# Fitting a minibinder to a Se/S carrier protein-like domain

A surface that mixes hydrophobic side chains with charged and polar groups poses a chemical problem: a binder has to cover the greasy parts without stranding polar atoms away from water. The site considered here, on the putative Se/S carrier protein-like domain-containing protein of Thermacetogenium phaeum, presented such a mixture.

Target sequence: MADGGGSFAVTVFTFPSTHYALKAEKICQEAGVKALLIPLPRDIRADCGLALILRPAMRLRAEELLKGQDVRWDGVHQLAGEGRQGRMWKNLLADPGEGE

Starting minibinder, 71 residues: MSYRELIEYTRRVLRKFRENRGDYSSDQYDFIEWFLEGLAEILKSMPEEDGEEVEAAIREIERAIEMIRRQ

Backbone model:
């Protein structure tokens, strides 16, 4: 919970099944919305699955895309990536036009 | 048939890993190992009874993890 400096915040979508998670990532990718699939963090849920992470600023755009394709999600959470994980998430989720 | 998409995704991930082996930084290897471990856990938790493709995918993941750990 120490997110005062050096952490990278992400919005986390959770899904009823891996099918919806995989479809969600594809939909975002095709629309040019940077998003990353990750294993579902234990802090969010005890079961196994995939989650989709993206920059908080992209949450509403992602919701519009997913609703438009009838992809259901079953939760939305905030998570902070620390250290190496945060650097990797930041690099992979960089805004379009800012760095590449 | 609910795991076929996940197996196809897994195979794409592993293909990309093998094609780019040797080019990854330490941080990238750590991320890939973490991701692959999670993917294997998901495959092991699948309720499907068609185990041949799932078991093969898990074995491929485990081999990739061993390769990373030997770096």
């Amino acid at each position: 919970m120490a997110d005062g400096g050096g952490s990278f915040a992400v919005t986390v979508f959770t899904f009823p099944s891996t099918h919806y998670a995989l479809k969600a990532e594809k939909i975002c990718q095709e629309a040019g919305v940077k998003a990353l699939l990750i294993p579902l963090p234990r802090d969010i849920r005890a079961d196994c699955g995939l989650a989709l992470i993206l920059r908080p600023a992209m949450r509403l755009r992602a919701e519009e895309l997913l609703k438009g394709q009838d992809v259901r999600w079953d939760g939305v959470h905030q998570l902070a990536g620390e250290g190496r994980q945060g650097r990797m998430w930041k690099n992979l989720l960089a805004d379009p036009g800012e760095g590449e | 048939m609910s795991y076929r998409e996940l197996i196809e995704y897994t195979r794409r991930v592993l293909r990309k890993f093998r094609e780019n082996r040797g080019d990854y930084s330490s941080d990238q290897y750590d991320f890939i190992e973490w991701f692959l471990e999670g993917l294997a856990e998901i495959l092991k938790s699948m309720p499907e009874e068609d185990g041949e493709e799932v078991e093969a995918a898990i074995r491929e993941i485990e081999r990739a993890i061993e390769m990373i750990r030997r770096q």

All structures and binding outcomes here were predicted by computer, and none was measured. Each step mutated the binder and compared the result with the parent, meaning the best design up to that point.

## 1. W34->M

W34, on the binder's second helix, lay against target I38 and P39. The thing to know about W34->M is that it weakened the predicted interaction, so the parent stayed. Methionine only grazed target P39 and Q85, and among other shifts, binder Q28 lost target M88. A flexible chain probably could not replace the broad indole face.

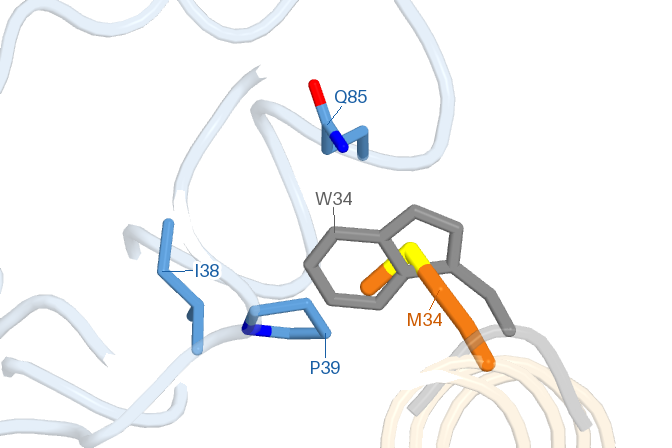
Binder W34->M near target I38, P39 and Q85, with the old side chain gray, the new one orange and target residues blue. Only one of the repeated predictions is pictured each time, with dashes for its possible hydrogen bonds; the text follows the consensus of the predictions, so the two can differ.

## 2. F31->D and G38->E

Binder F31 rested on target M88 and L92, while G38 skimmed target P39. Predicted affinity fell far below the parent's, and the pair was dropped. No reliable bound arrangement emerged. Both mutations put carboxylates near nonpolar surface, a plausible penalty, but their effects could not be separated.

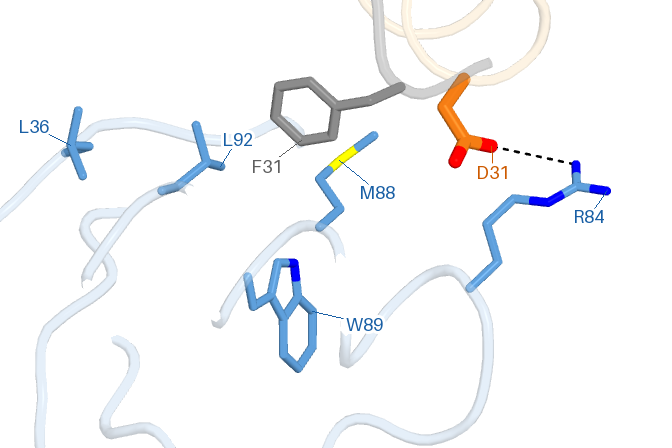
Binder F31->D with target L36, R84, M88, W89 and L92.

## 3. Y9->F

Y9, on the binder's first helix, contacted target L22 and L37. If tested, Y9->F would be expected to come out level with the parent, which was retained. Phenylalanine kept both contacts, suggesting that the hydroxyl added little. Shifts elsewhere, including a salt bridge from binder R12 to target E25, brought no net gain.

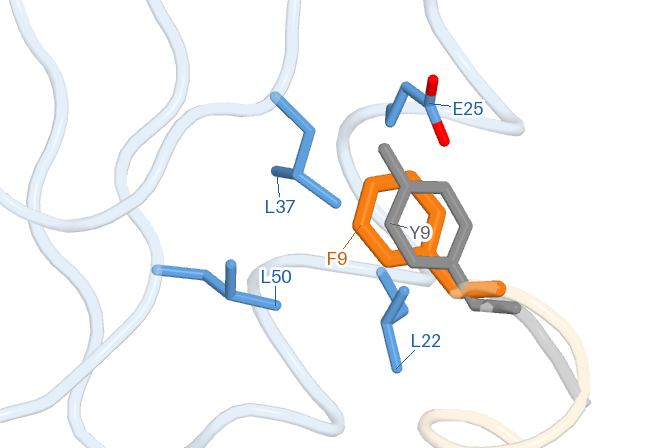
Binder Y9->F with target L22, E25, L37 and L50.

## 4. D30->G

Binder D30, in helix 2, formed a salt bridge with target R84. D30->G strengthened the modelled interaction, and this variant became the parent. Glycine hardly reached the arginine and no new contacts appeared, so the contacts did not explain the gain. An exposed salt bridge can be worth little, since water already solvates both charges.

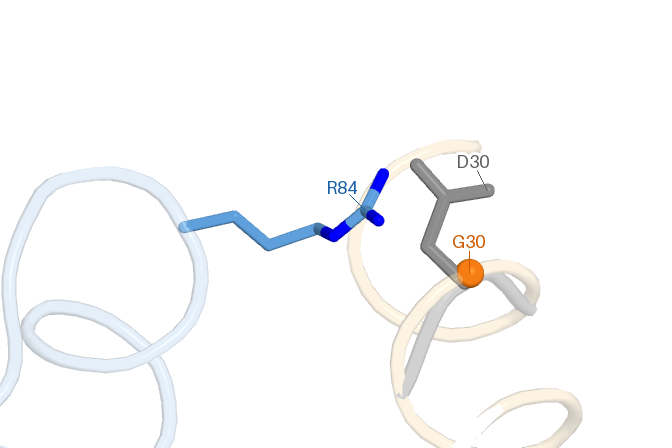
Binder D30->G beside target R84.

## 5. E5->D

Binder E5, in helix 1, hydrogen-bonded to target H19. Computed affinity showed no real departure from the parent, and E5 stayed. Aspartate made the same bond, which apparently tolerated a side chain one methylene shorter.

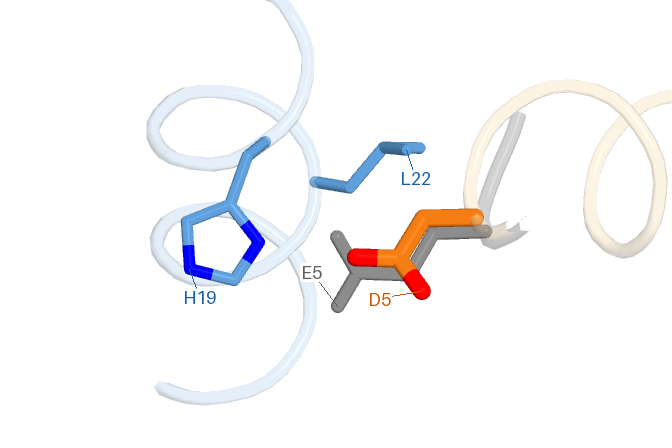
Binder E5->D with target H19 and L22.

## 6. F31->Y and F35->Y

On binder helix 2, F31 touched target M88, W89 and L92, and F35 touched target I38 and P39. The double mutant was predicted to come out ahead of the parent, and both tyrosines were carried forward.

Each ring kept its contacts. Binder Y31 added a hydrogen bond to target W89, while Y35 settled against target L37 and hydrogen-bonded to its backbone. The hydroxyls probably satisfied polar groups bordering the hydrophobic surface, though neither mutation could be credited alone.

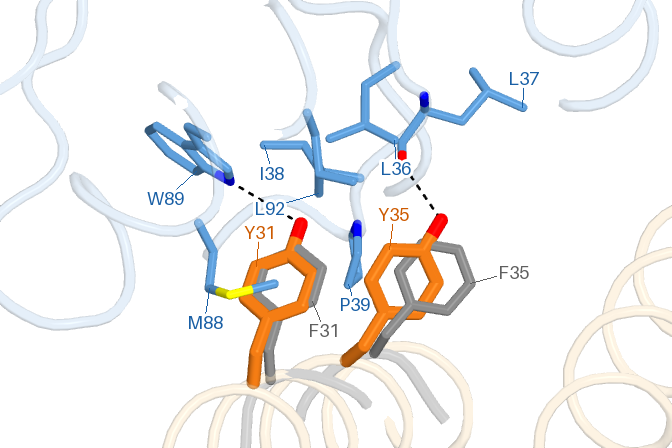
Binder F31->Y and F35->Y with target L37, I38, P39, M88, W89 and L92.

## 7. Y9->F and D23->G

Binder Y9 sat against target L22 and L37, whereas D23, in a binder loop, had no lasting target contact. Together the mutations left the predicted interaction about the same, and neither was kept. F9 held both leucines and G23 remained unengaged, consistent with an undisturbed interface.

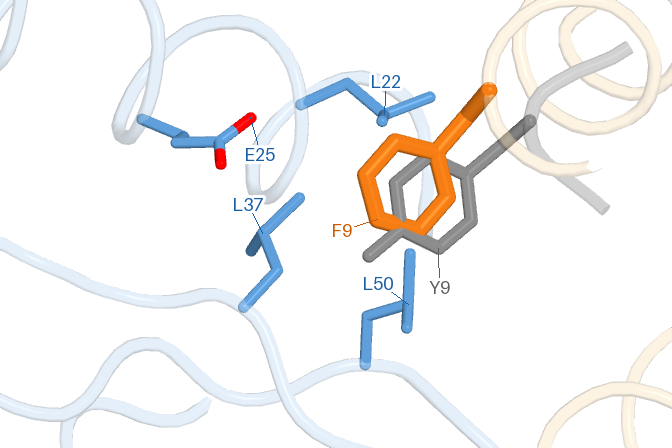
Binder Y9->F near target L22, E25, L37 and L50.

## 8. D27->Y

Binder D27, early in helix 2, leaned on target R84 and formed a salt bridge with target R87. Predicted affinity stayed near the parent's, so D27 remained. Tyrosine contacted target R84, R87 and M88 and hydrogen-bonded to R87 and N91. These gains may have been offset by losing the salt bridge and binder Y31's contact with target L92.

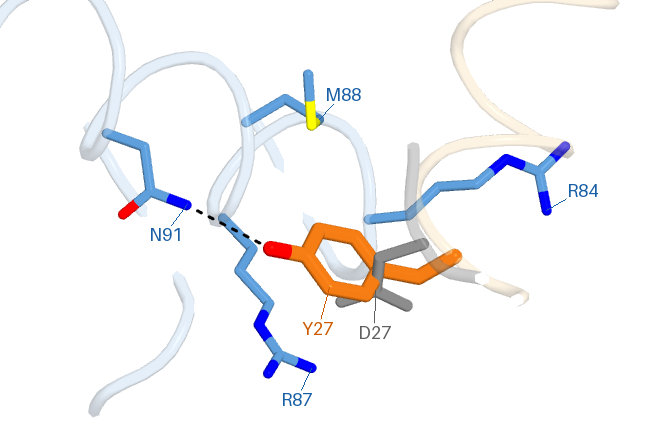
Binder D27->Y with target R84, R87, M88 and N91.

## 9. Y35->V

Binder Y35 covered target L37, I38 and P39 and hydrogen-bonded to the L37 backbone. In a test, Y35->V would be expected to finish far behind the parent, and it was discarded. Valine merely brushed target L37 and P39, and binder D27 and Q28 lost their former partners as other contacts shifted. Valine was probably too short to fill the ring's space, and it had no hydroxyl to offer.

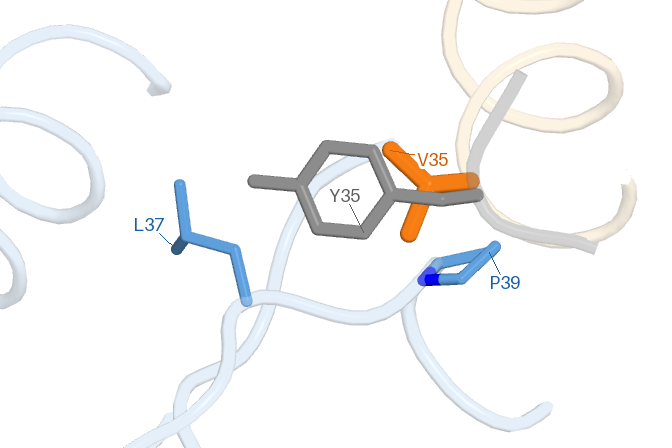
Binder Y35->V near target L37 and P39, with the old binder laid onto the new pose.

## 10. D27->S and L39->T

Binder D27 touched target R84 and paired with target R87; binder L39, further along helix 2, lightly met target P39 and L50. These mutations greatly weakened the computed interaction and were not kept. The variant could not be placed on the target with confidence. Lost charge pairing or poorer helix packing by threonine might have contributed, but the cause was unresolved.

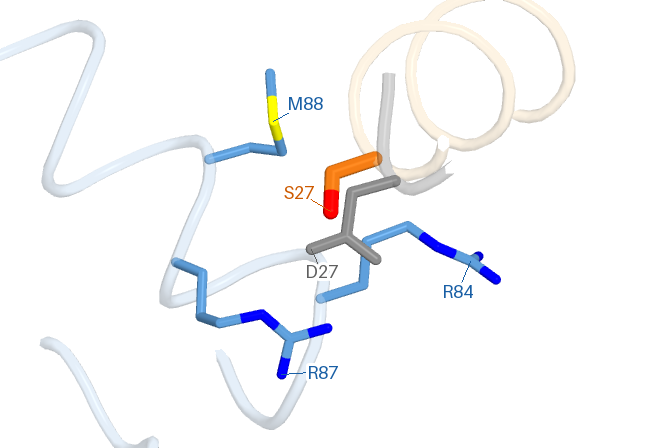
Binder D27->S near target R84, R87 and M88, with the variant laid onto the parent's pose.

## 11. Y9->F

Binder Y9, still against target L22 and L37, was now mutated alone in the parent carrying G30, Y31 and Y35. Modelled affinity again matched the parent's, and Y9 stayed. Phenylalanine preserved both contacts, so the hydroxyl again seemed dispensable. A new salt bridge between binder E41 and target R42 brought no evident benefit.

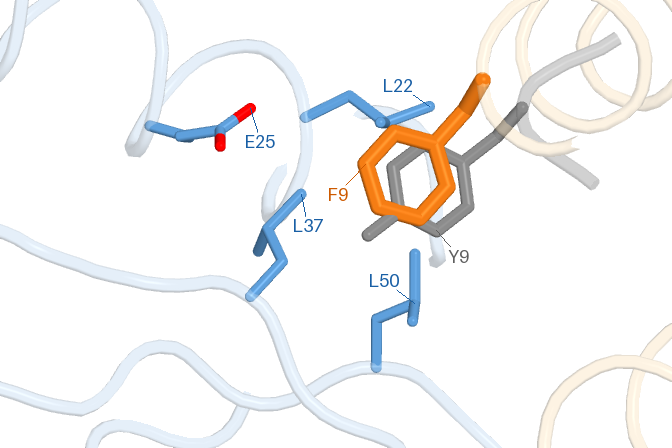
Binder Y9->F among target L22, E25, L37 and L50.

## 12. I42->D

Binder I42, in helix 2, nestled against target G49 and L50. I42->D was predicted to land far behind the parent and was set aside. Aspartate kept only target G49, and binder Y31 lost target L92. Replacing a hydrophobic contact with a partly buried charge was the likely cost.

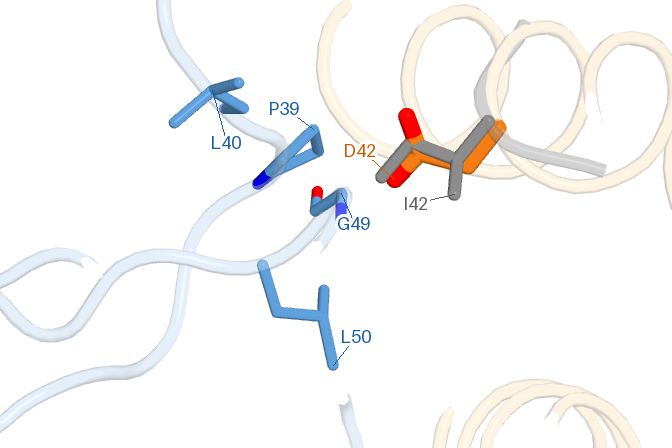
Binder I42->D with target P39, L40, G49 and L50.

## 13. G38->D

Binder G38, in helix 2, made only glancing contact with target P39. G38->D sharply weakened the predicted interaction, so glycine stayed. No dependable pose was found. The helix probably passed too close to the target here to accept a larger, charged side chain, which may also have contributed in step 2.

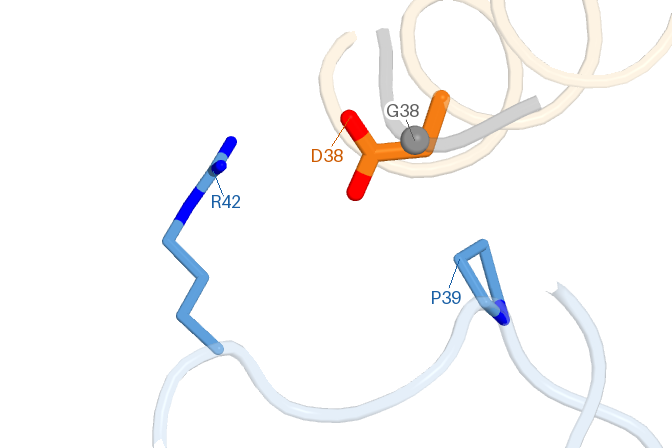
Binder G38->D with target P39 and R42.

## 14. Y9->L

The ring of binder Y9 lay on target L22 and L37. Computed affinity for Y9->L was about that of the parent, which was retained. Leucine reached both residues and also target L50, and binder E41 paired with target R42. The position seemed to need hydrophobic bulk more than aromaticity.

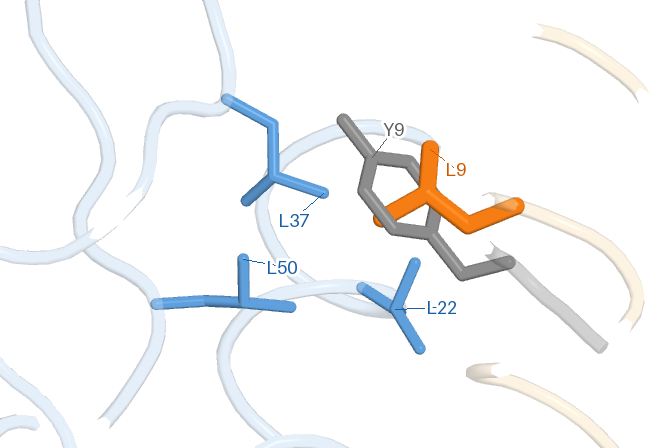
Binder Y9->L with target L22, L37 and L50.

## 15. L6->Q

Binder L6, in helix 1, scarcely reached target L50. If tested, L6->Q would be expected to come out ahead, and it became the new parent. Glutamine hydrogen-bonded to target T18. The gain plausibly came from exchanging an underused hydrophobic group for a neutral amide with a polar partner.

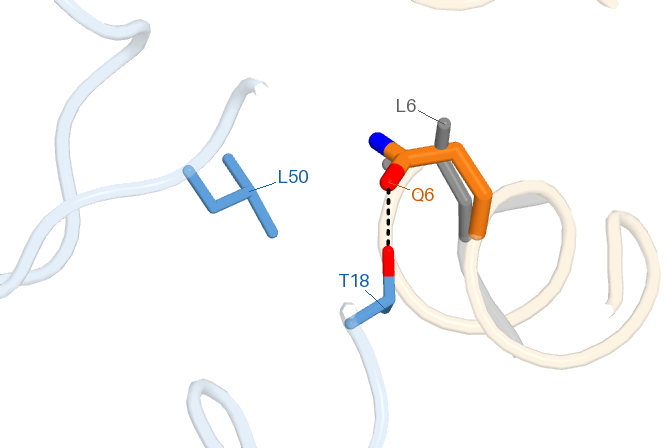
Binder L6->Q with target T18 and L50.

## 16. S26->E

Binder S26, near the start of helix 2, had no persistent partner on the target. S26->E left the modelled interaction essentially alone and was not adopted. Glutamate found no partner either, so its charge presumably stayed in water.

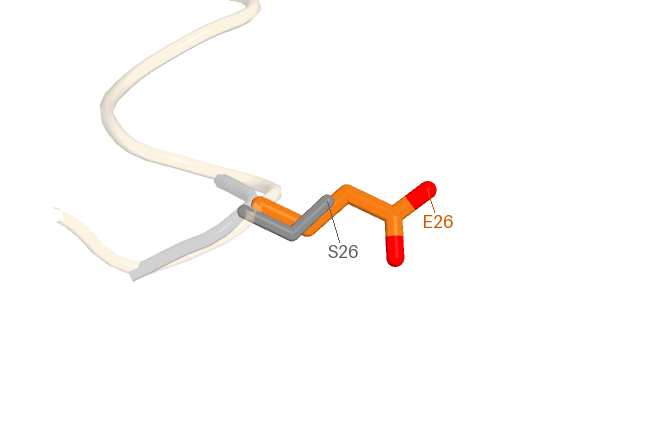
Binder S26->E, with no target residue close enough to be drawn.

## 17. D27->M and G38->R

Binder D27 now formed salt bridges with target R84 and R87, and binder G38 just met target P39. Predicted affinity declined steeply from the parent, and both mutations were dropped. No trustworthy complex was obtained. Crowding at binder position 38 would fit step 13, although the loss of aspartate could also have mattered.

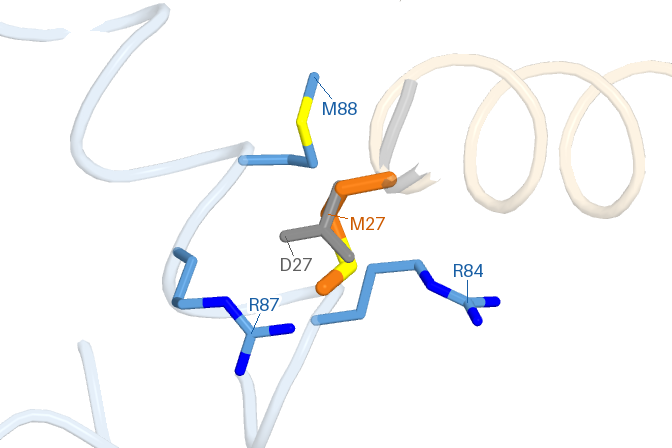
Binder D27->M near target R84, R87 and M88, with the variant laid onto the parent's pose.

## 18. Q6->R

Binder Q6 hydrogen-bonded to target T18. Q6->R was predicted to come out far behind the parent, so glutamine stayed. With no reliable pose, contacts could not explain the loss. Arginine may have been too long, or its charge unwelcome, where neutral leucine and glutamine had both fitted.

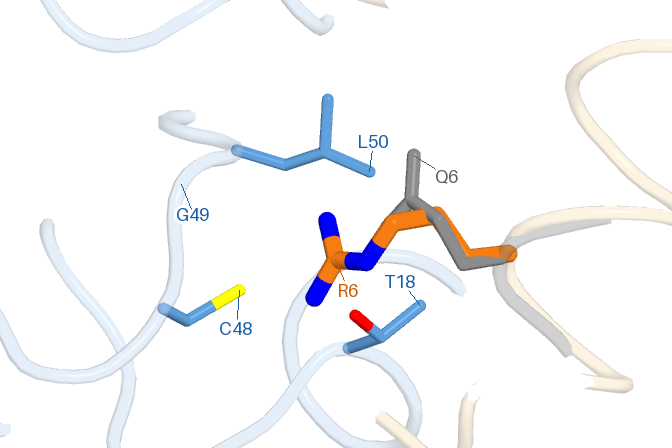
Binder Q6->R near target T18, C48, G49 and L50, with the variant laid onto the parent's pose.

## The resulting design

The best design was the one from step 15, carrying L6->Q, D30->G, F31->Y and F35->Y. Its predicted binding was far better than the starting design's, and its interface was modelled with confidence.

Final sequence: MSYREQIEYTRRVLRKFRENRGDYSSDQYGYIEWYLEGLAEILKSMPEEDGEEVEAAIREIERAIEMIRRQ

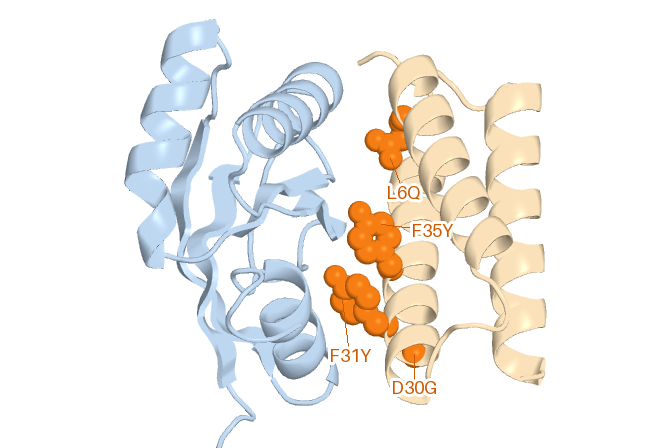
The whole final complex, with the target pale blue, the binder pale orange and side chains that differ from the start as orange spheres.

## What this target wants from a binder

The predictions favored a hydrophobic stripe along binder helix 2: Y31 on target M88, W89 and L92, W34 on target P39, Y35 across target L37 to P39, and I42 on target P39, G49 and L50. As a pair, tyrosines at 31 and 35 were preferred to phenylalanines, probably because they added hydrogen bonds while preserving the packing.

On binder helix 1, the predictions favored glutamine at 6, facing target T18. They accepted either acid at 5, facing target H19, and tyrosine, phenylalanine or leucine at 9. Salt bridges appeared less decisive: glycine outperformed aspartate at binder position 30, and tyrosine matched aspartate at 27.

The binder mutations to avoid, by these predictions, were those that replaced the rings at 34 or 35 with smaller side chains, put aspartate at 42 or arginine at 6, or gave 38 a charged side chain. Binder G38 hardly contacted the target, yet every variant that replaced it had far weaker predicted binding.